# Side-chain requirements of a minibinder against a DUF2621 family protein

The target is a bacterial DUF2621 family protein, or possibly one domain of it.

Target sequence: MDWEVKTKEKFSLLISKIPVFHRHITEEAVVKKAQDLAKARNRAQVEEQDVVAAFFSEVPQAFYSMMIRLLEQAGYDYRKYGFPK

Starting binder sequence: SDEEVENKDPEELAELIELAVESSDEVIDEVKRRVGREVRREFRRKRRRLRRLYRRFRRTGSRRVAREIIRLAEEIHRRVYEVRREIAAANQ

Predicted starting complex, target first:
């Protein structure tokens, strides 16, 4: 499934900063969920809102503060979509 | 990867290992109340092994031991992810 270009660039940057022992797990979980969310919105591309929602849905609470820091560093405007909560 | 672990300086490696151990404990605690006795026993065994490896790493600084910790941490995190998905599927 296609991704909006800037959203994909930010995602790649964020994933690269995830600790090695969890990186593949996070990538797999977030990609799957973001694609499901984009499809549920009848969209042809994964967009920033899908990726943000997927991170908050799939990342364990143990990683929440690190995830928020990485979202900010990658330039995701997660508050725009009503996250956290 | 083994290469990423091998290339870290000692301070970076220690920080990574501490994060691996601490986060593994946290994700186990997050899920343990939602699983049966057999799965809880599985996590207790992995936690004990992880703690033994961590003590050995603190004593020796061994990169071989660090790689074992990272592999076990990845195994723990993968298993927790699988369990969370099984719980979600059962609740649908």
């Amino acid at each position: 499934m296609d991704w909006e270009v800037k959203t994909k660039e930010k995602f790649s940057l964020l994933i690269s900063k995830i600790p090695v022992f969890h990186r593949h797990i996070t990538e797999e979980a977030v990609v799957k969920k973001a694609q499901d969310l984009a499809k549920a919105r009848n969209r042809a591309q994964v967009e920033e809102q899908d990726v943000v929602a997927a991170f908050f849905s799939e990342v364990p609470q143990a990683f929440y503060s690190m995830m928020i820091r990485l979202l900010e560093q990658a330039g995701y405007d997660y508050r725009k979509y009503g996250f956290p909560k | 990867s083994d290469e990423e672990v091998e290339n870290k300086d000692p301070e970076e490696l220690a920080e990574l290992i501490e994060l691996a151990v601490e986060s593994s404990d946290e994700v186990i605690d997050e899920v343990k109340r939602r699983v049966g006795r057999e799965v809880r026993r599985e996590f207790r065994r992995k936690r004990r092994r992880l703690r033994r490896l961590y003590r050995r790493f603190r004593r020796t600084g061994s990169r071989r031991v660090a790689r074992e910790i990272i592999r076990l941490a990845e195994e723990i995190h993968r298993r927790v992810y699988e369990v969370r998905r099984e719980i979600a599927a059962a609740n649908q």

All structures and outcomes described here are computed predictions, with no laboratory measurement behind them.

## 1. R84W

For the R84W mutant, the interface with the target is predicted to be stronger. In binder helix 4, Arg84 hydrogen-bonds to the backbone of target Glu58, whereas Trp84 lies against target Pro60 and Gln61. Binder Val80 also gains contact with that proline, while the contacts of helix 2 rearrange. Covering the proline ring with nonpolar surface may outweigh the lost bond. This mutant becomes the parent, the design on which further mutations are made.

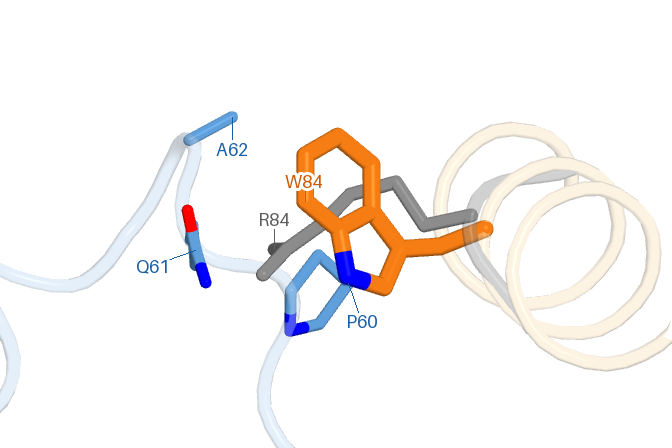
R84W near target Pro60, Gln61 and Ala62 (blue), with the old binder laid onto the new pose, the old side chain gray and the new one orange. The close-ups each come from a single predicted structure, whose polar contacts are dashed; a bond that most other predictions lack is treated as absent in the text.

## 2. V27P/I70L/W84K

With V27P/I70L/W84K, the binder is expected to bind far less tightly. Position 27, in helix 2, moves from target Phe63 to Pro60, Leu70 stays against target Phe21, and Lys84 finds no lasting partner. The binder shifts, and its Tyr81 loses a hydrogen bond to target His22. No single mutation can be blamed, and the parent is retained.

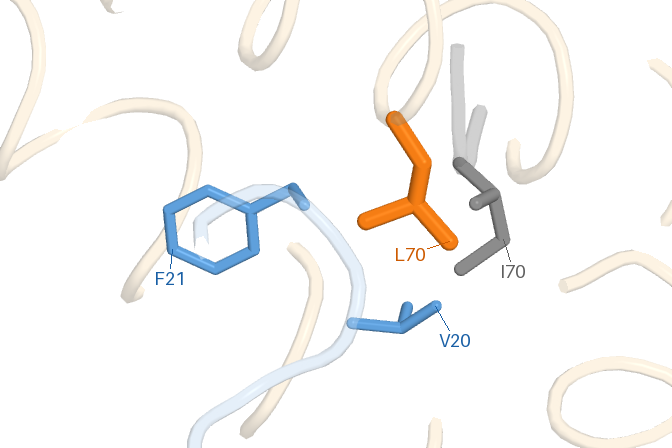
I70L beside target Val20 and Phe21.

## 3. L16F

Against the target, L16F makes for a much worse predicted binder. Leu16, in helix 2, rests against target Val20 and Phe21, but phenylalanine only grazes target Ser16, Lys17, Ile18 and Arg23. The binder repositions, taking its Leu19, Ala20 and Ile70 away from target Phe21. The ring is probably too bulky for this site, and leucine stays.

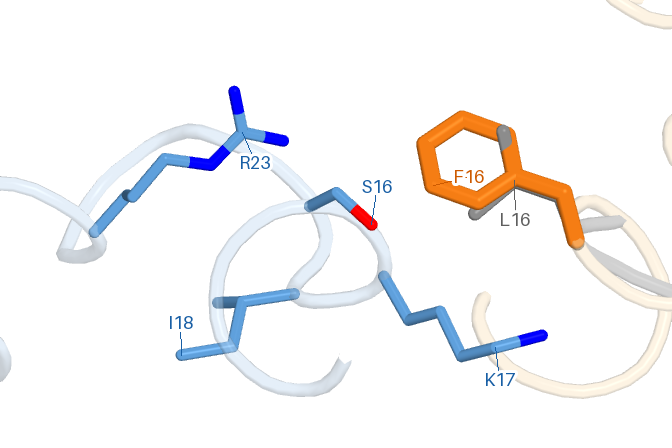
L16F near target Ser16, Lys17, Ile18 and Arg23, with the old binder laid onto the new pose.

## 4. E4I/H77L

Relative to the parent, E4I/H77L sharply reduces predicted binding. Glu4, in binder helix 1, contacts target Val20 and forms a salt bridge with Arg23. Binder His77, in helix 4, sits among target Phe21, His22 and Phe63, hydrogen-bonding to the histidine. Neither replacement can make these polar interactions, but the mutant cannot be placed reliably, so the cause is uncertain. It is discarded.

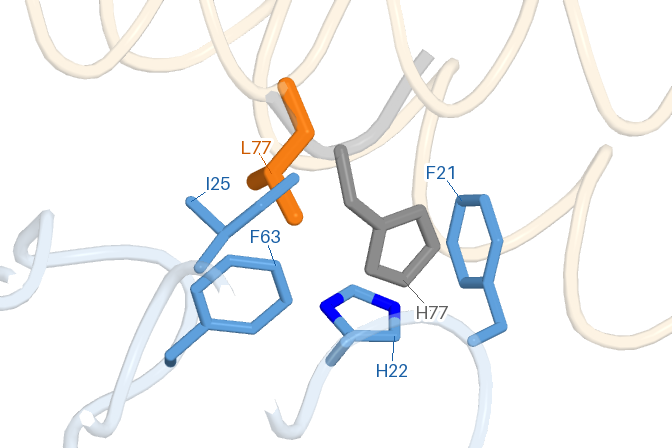
H77L with target Phe21, His22, Ile25 and Phe63.

## 5. Y81E

For the Y81E mutant, the modelled interface is much weaker. Tyr81, in helix 4, hydrogen-bonds to target His22 and Thr26 and lies against Ile25, Val59, Pro60 and Phe63. Glutamate retains only the Phe63 contact. A shorter, charged side chain seems poorly suited to this largely nonpolar site, and tyrosine is kept.

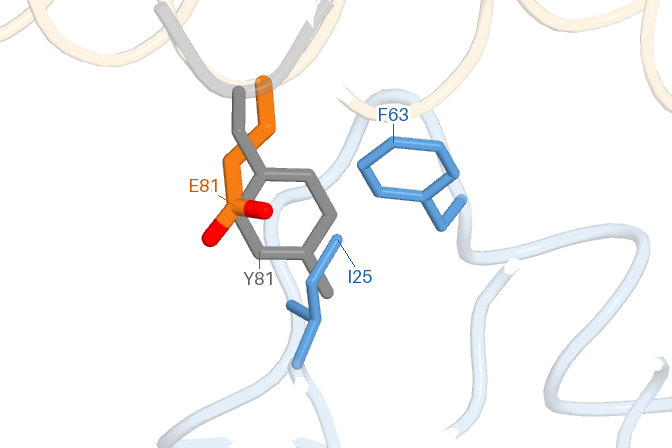
Y81E near target Ile25 and Phe63, with the old binder laid onto the new pose.

## 6. R78M/V80E

With R78M/V80E, binding is expected to be far weaker. In the parent's helix 4, Arg78 covers target Ile25 and pairs with Glu28, while binder Val80 meets target Pro60 and Phe63. No dependable arrangement emerges for the mutant, which is set aside. Losing the salt bridge or placing a charge against nonpolar rings could each be costly.

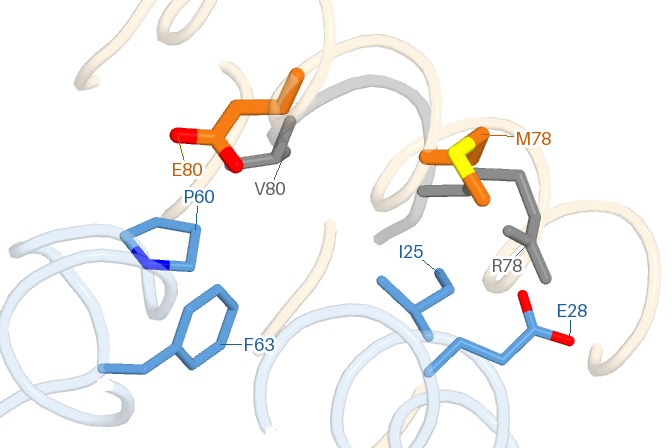
R78M/V80E with target Ile25, Glu28, Pro60 and Phe63.

## 7. E74F/R78Y

E74F/R78Y is predicted to make a much poorer binder. Both new rings in helix 4 settle against target Ile25, as position 74 leaves target Phe21 and position 78 loses its salt bridge to target Glu28. Added aromatic surface apparently cannot replace those interactions, although the mutations' effects are not separated. Neither is kept.

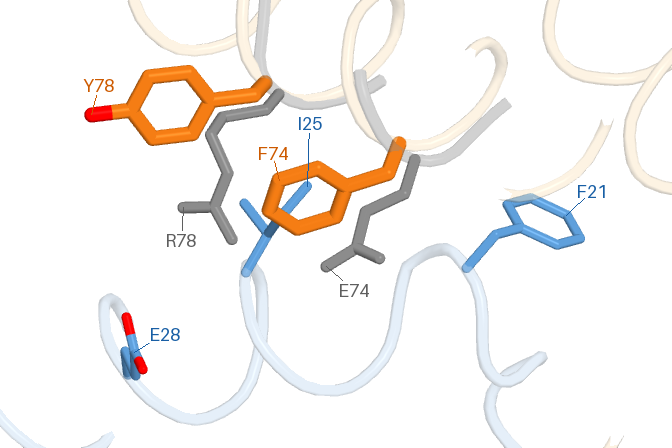
E74F/R78Y with target Phe21, Ile25 and Glu28.

## 8. E4D

The computed effect of E4D is a large reduction in binding. Like glutamate, binder Asp4 touches target Val20 and forms a salt bridge with Arg23. The side chain is shorter, but the contacts do not explain the loss. The parent keeps Glu4.

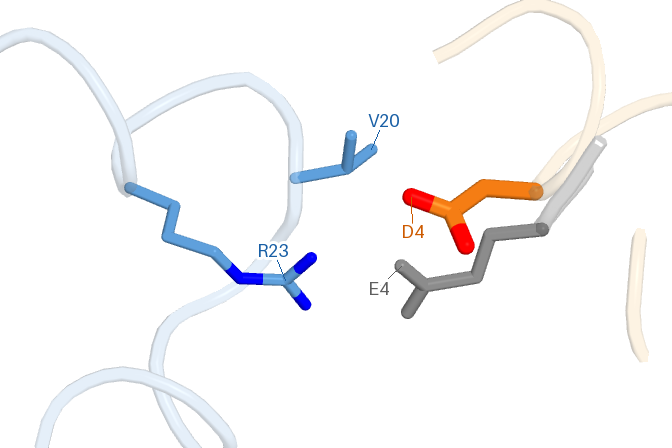
E4D beside target Val20 and Arg23.

## 9. E26A/W84K

For the E26A/W84K mutant, the predicted interface improves. Glu26, in helix 2, has no stable partner, and alanine only brushes target Ala62. Lys84 keeps tryptophan's contact with target Pro60, plausibly through its aliphatic stem. Binder Val27 and Glu30 now reach that proline too, and binder Ser23 meets target Phe63, although some other contacts lapse.

Helix 2 may be better seated, but neither mutation can be credited alone, and W84K also appears in the unfavorable mutant 2. Both enter the parent.

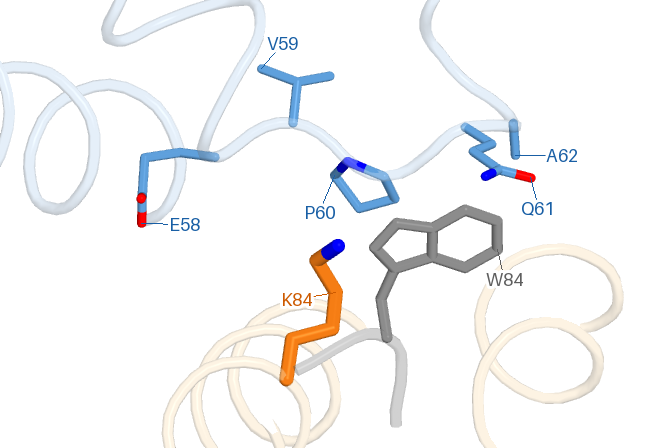
W84K beside the target stretch from Glu58 to Ala62.

## 10. E4W/A73E/E74F

With E4W/A73E/E74F, the binder is expected to hold far less tightly. The parent's Glu4 pairs with target Arg23, and its Ala73 and Glu74 border target Phe21. The mutations remove that salt bridge and put charge and bulk beside the target ring. Any of this could matter, as the mutant's placement is unresolved. The parent stands.

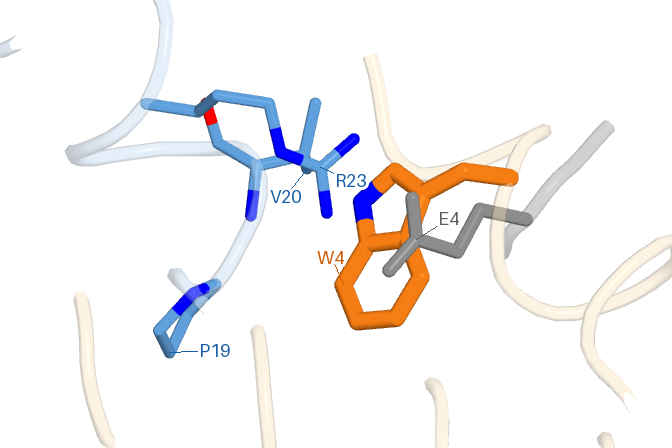
E4W with target Pro19, Val20 and Arg23.

## 11. S1M/A73L/R78A

S1M/A73L/R78A makes for a much weaker binder in the prediction. The binder's terminal Ser1 only skims target Val20. Leu73 might crowd target Phe21, and Ala78 lacks arginine's reach to target Ile25 and its charge for Glu28. Without a trustworthy complex these remain inferences, and the mutations are dropped.

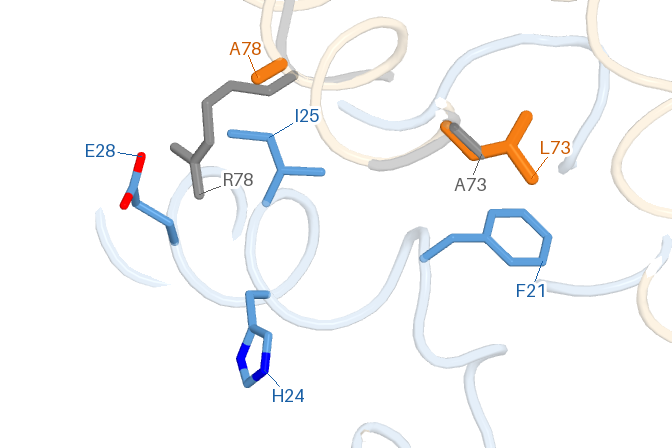
A73L/R78A near target Phe21, His24, Ile25 and Glu28, with the mutant laid onto the parent's pose.

## 12. S24V/V27P/H77L

Relative to the parent, S24V/V27P/H77L improves predicted binding. Position 24, in helix 2, has no persistent target contact before or after. Pro27 exchanges target Pro60 for Ala62 while keeping Phe63. Leu77 gives up the hydrogen bond to target His22 but fits against that residue, Phe21 and Phe63, a ring-lined setting that plausibly suits leucine.

All three mutations are carried forward, with their individual shares unknown. V27P and H77L each appear earlier in an unfavorable mutant, so a combination's outcome need not apply to its members.

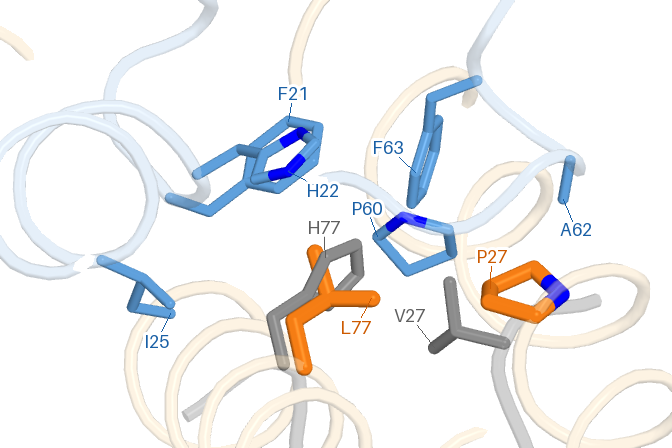
V27P/H77L with target Phe21, His22, Pro60, Ala62 and Phe63.

## 13. S23Y/R78V/Y81I

For the S23Y/R78V/Y81I mutant, the computed interface is far weaker. Binder Ser23 adjoins target Phe21, where tyrosine may not fit. Val78 cannot form the salt bridge to target Glu28, nor Ile81 the hydrogen bonds to target His22 and Thr26. The mutant's position is too uncertain to distinguish these explanations, and it is not adopted.

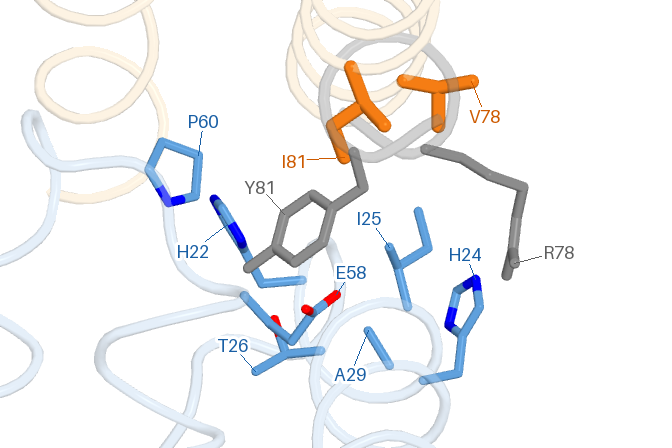
R78V/Y81I with target His22, Ile25, Thr26, Ala29 and Pro60.

## 14. Y81L

With Y81L, the binder is expected to bind much less tightly. Leucine retains target Ile25 but loses His22, Thr26, Ala29, Val59 and Pro60. Taken with Y81E, this suggests that neither a nonpolar nor a polar group suffices, and that the site favors tyrosine's combination of ring and hydroxyl. Tyr81 remains in the parent.

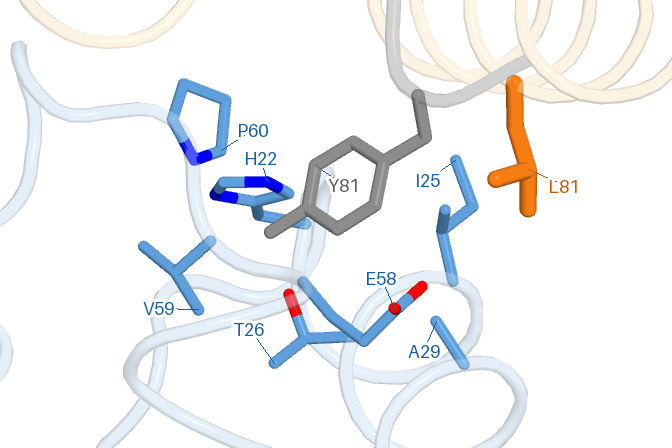
Y81L with target His22, Ile25, Thr26, Ala29, Val59 and Pro60.

## 15. P27F/V80W

Against the target, P27F/V80W yields a far worse modelled binder. Phe27 leaves target Ala62 and Phe63 for Pro60, which binder Trp80 also contacts more fully than valine does. Binder Leu77 meanwhile loses target Phe63. Large rings converging on one proline may disturb the neighboring fit, and the parent is unchanged.

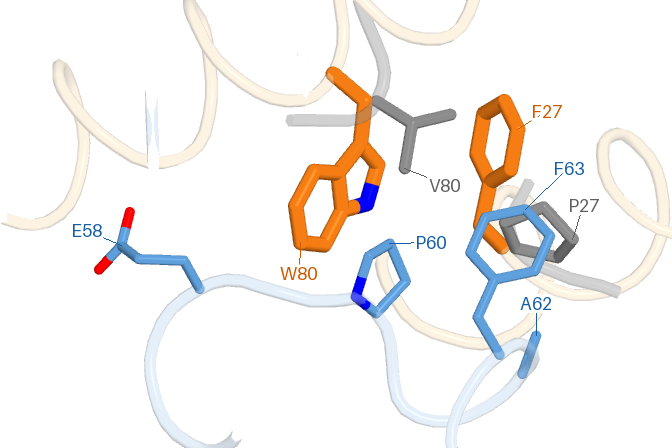
P27F/V80W with target Glu58, Pro60, Ala62 and Phe63.

## 16. K84R

K84R does essentially nothing to predicted binding. Both side chains lie along target Pro60, and the backbone hydrogen bond passes from target Ser57 to Glu58. The two long, basic residues appear interchangeable in this parent, which keeps lysine.

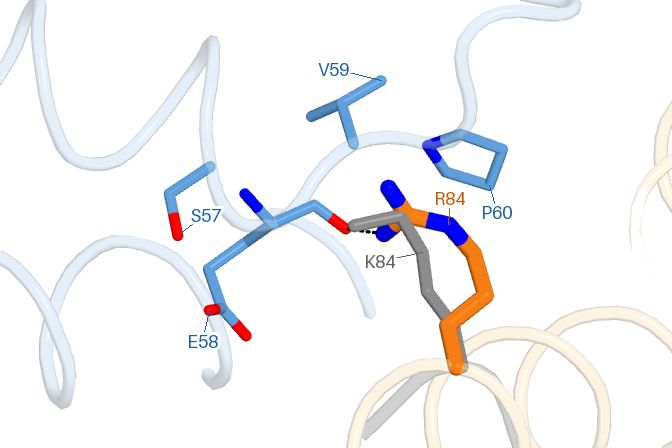
K84R beside target Ser57, Glu58, Val59 and Pro60.

## 17. S1G/Y81R/K84R

For the S1G/Y81R/K84R mutant, the interface is predicted to be much weaker, and its geometry is unreliable. Binder Ser1 hardly meets the target and K84R alone is neutral, so suspicion falls on Y81R, which would replace a ring with a charge near target Ile25 and Val59. That mutation is not isolated here, and the parent is retained.

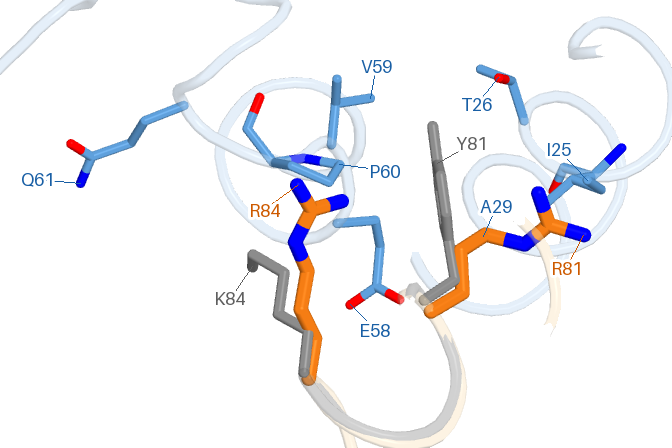
Y81R/K84R near target Ile25, Thr26, Glu58, Val59 and Pro60, with the mutant laid onto the parent's pose.

## 18. A20W/E30W/V80F

With A20W/E30W/V80F, binding is expected to be far less tight. The parent's Ala20 abuts target Phe21, its Glu30 hydrogen-bonds to the backbone of target Gln61 and Ala62, and its Val80 lightly touches target Pro60. The mutations remove the carboxylate and may overfill the interface, though no credible complex confirms this. None is kept.

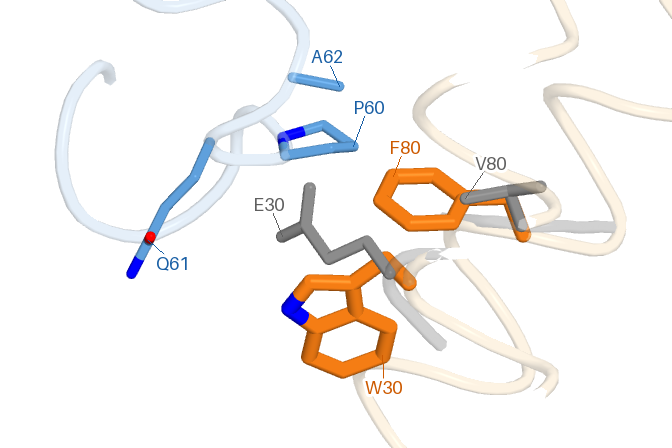
E30W/V80F near target Pro60, Gln61 and Ala62, with the mutant laid onto the parent's pose.

## The resulting design and the target's preferences

The best design is mutant 12, which carries S24V/E26A/V27P/H77L/R84K relative to the start. It is predicted to bind far better than the starting binder, with a confidently modelled interface.

Final binder sequence: SDEEVENKDPEELAELIELAVESVDAPIDEVKRRVGREVRREFRRKRRRLRRLYRRFRRTGSRRVAREIIRLAEEILRRVYEVKREIAAANQ

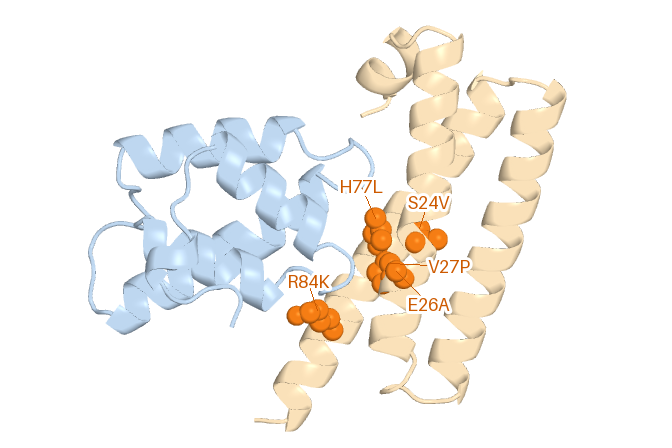
The final complex, with the target pale blue, the binder pale orange and side chains that differ from the start as orange spheres.

The predictions favor a close fit around target Phe21, supplied by binder Leu16, Leu19, Ala20, Ser23, Ile70, Ala73, Glu74 and Leu77, mostly small or aliphatic residues. They also favor tyrosine at binder position 81, linking target His22 and Thr26 to Val59 and Pro60. Single mutations support Tyr81, Leu16 and Glu4 most directly, while most other preferences rest on combinations or modelled contacts.

Around this core, the favored binder pairs its Glu4, Arg78 and Arg85 with target Arg23, Glu28 and Glu58, respectively. Its Pro27 and Glu30 meet the target loop from Pro60 to Phe63, and either lysine or arginine at position 84 covers Pro60 while bonding to nearby backbone. The predictions argue against replacing binder Tyr81, shortening Glu4 or enlarging Leu16 and, less directly, against removing Arg78 or adding bulk or negative charge at positions 73 and 80.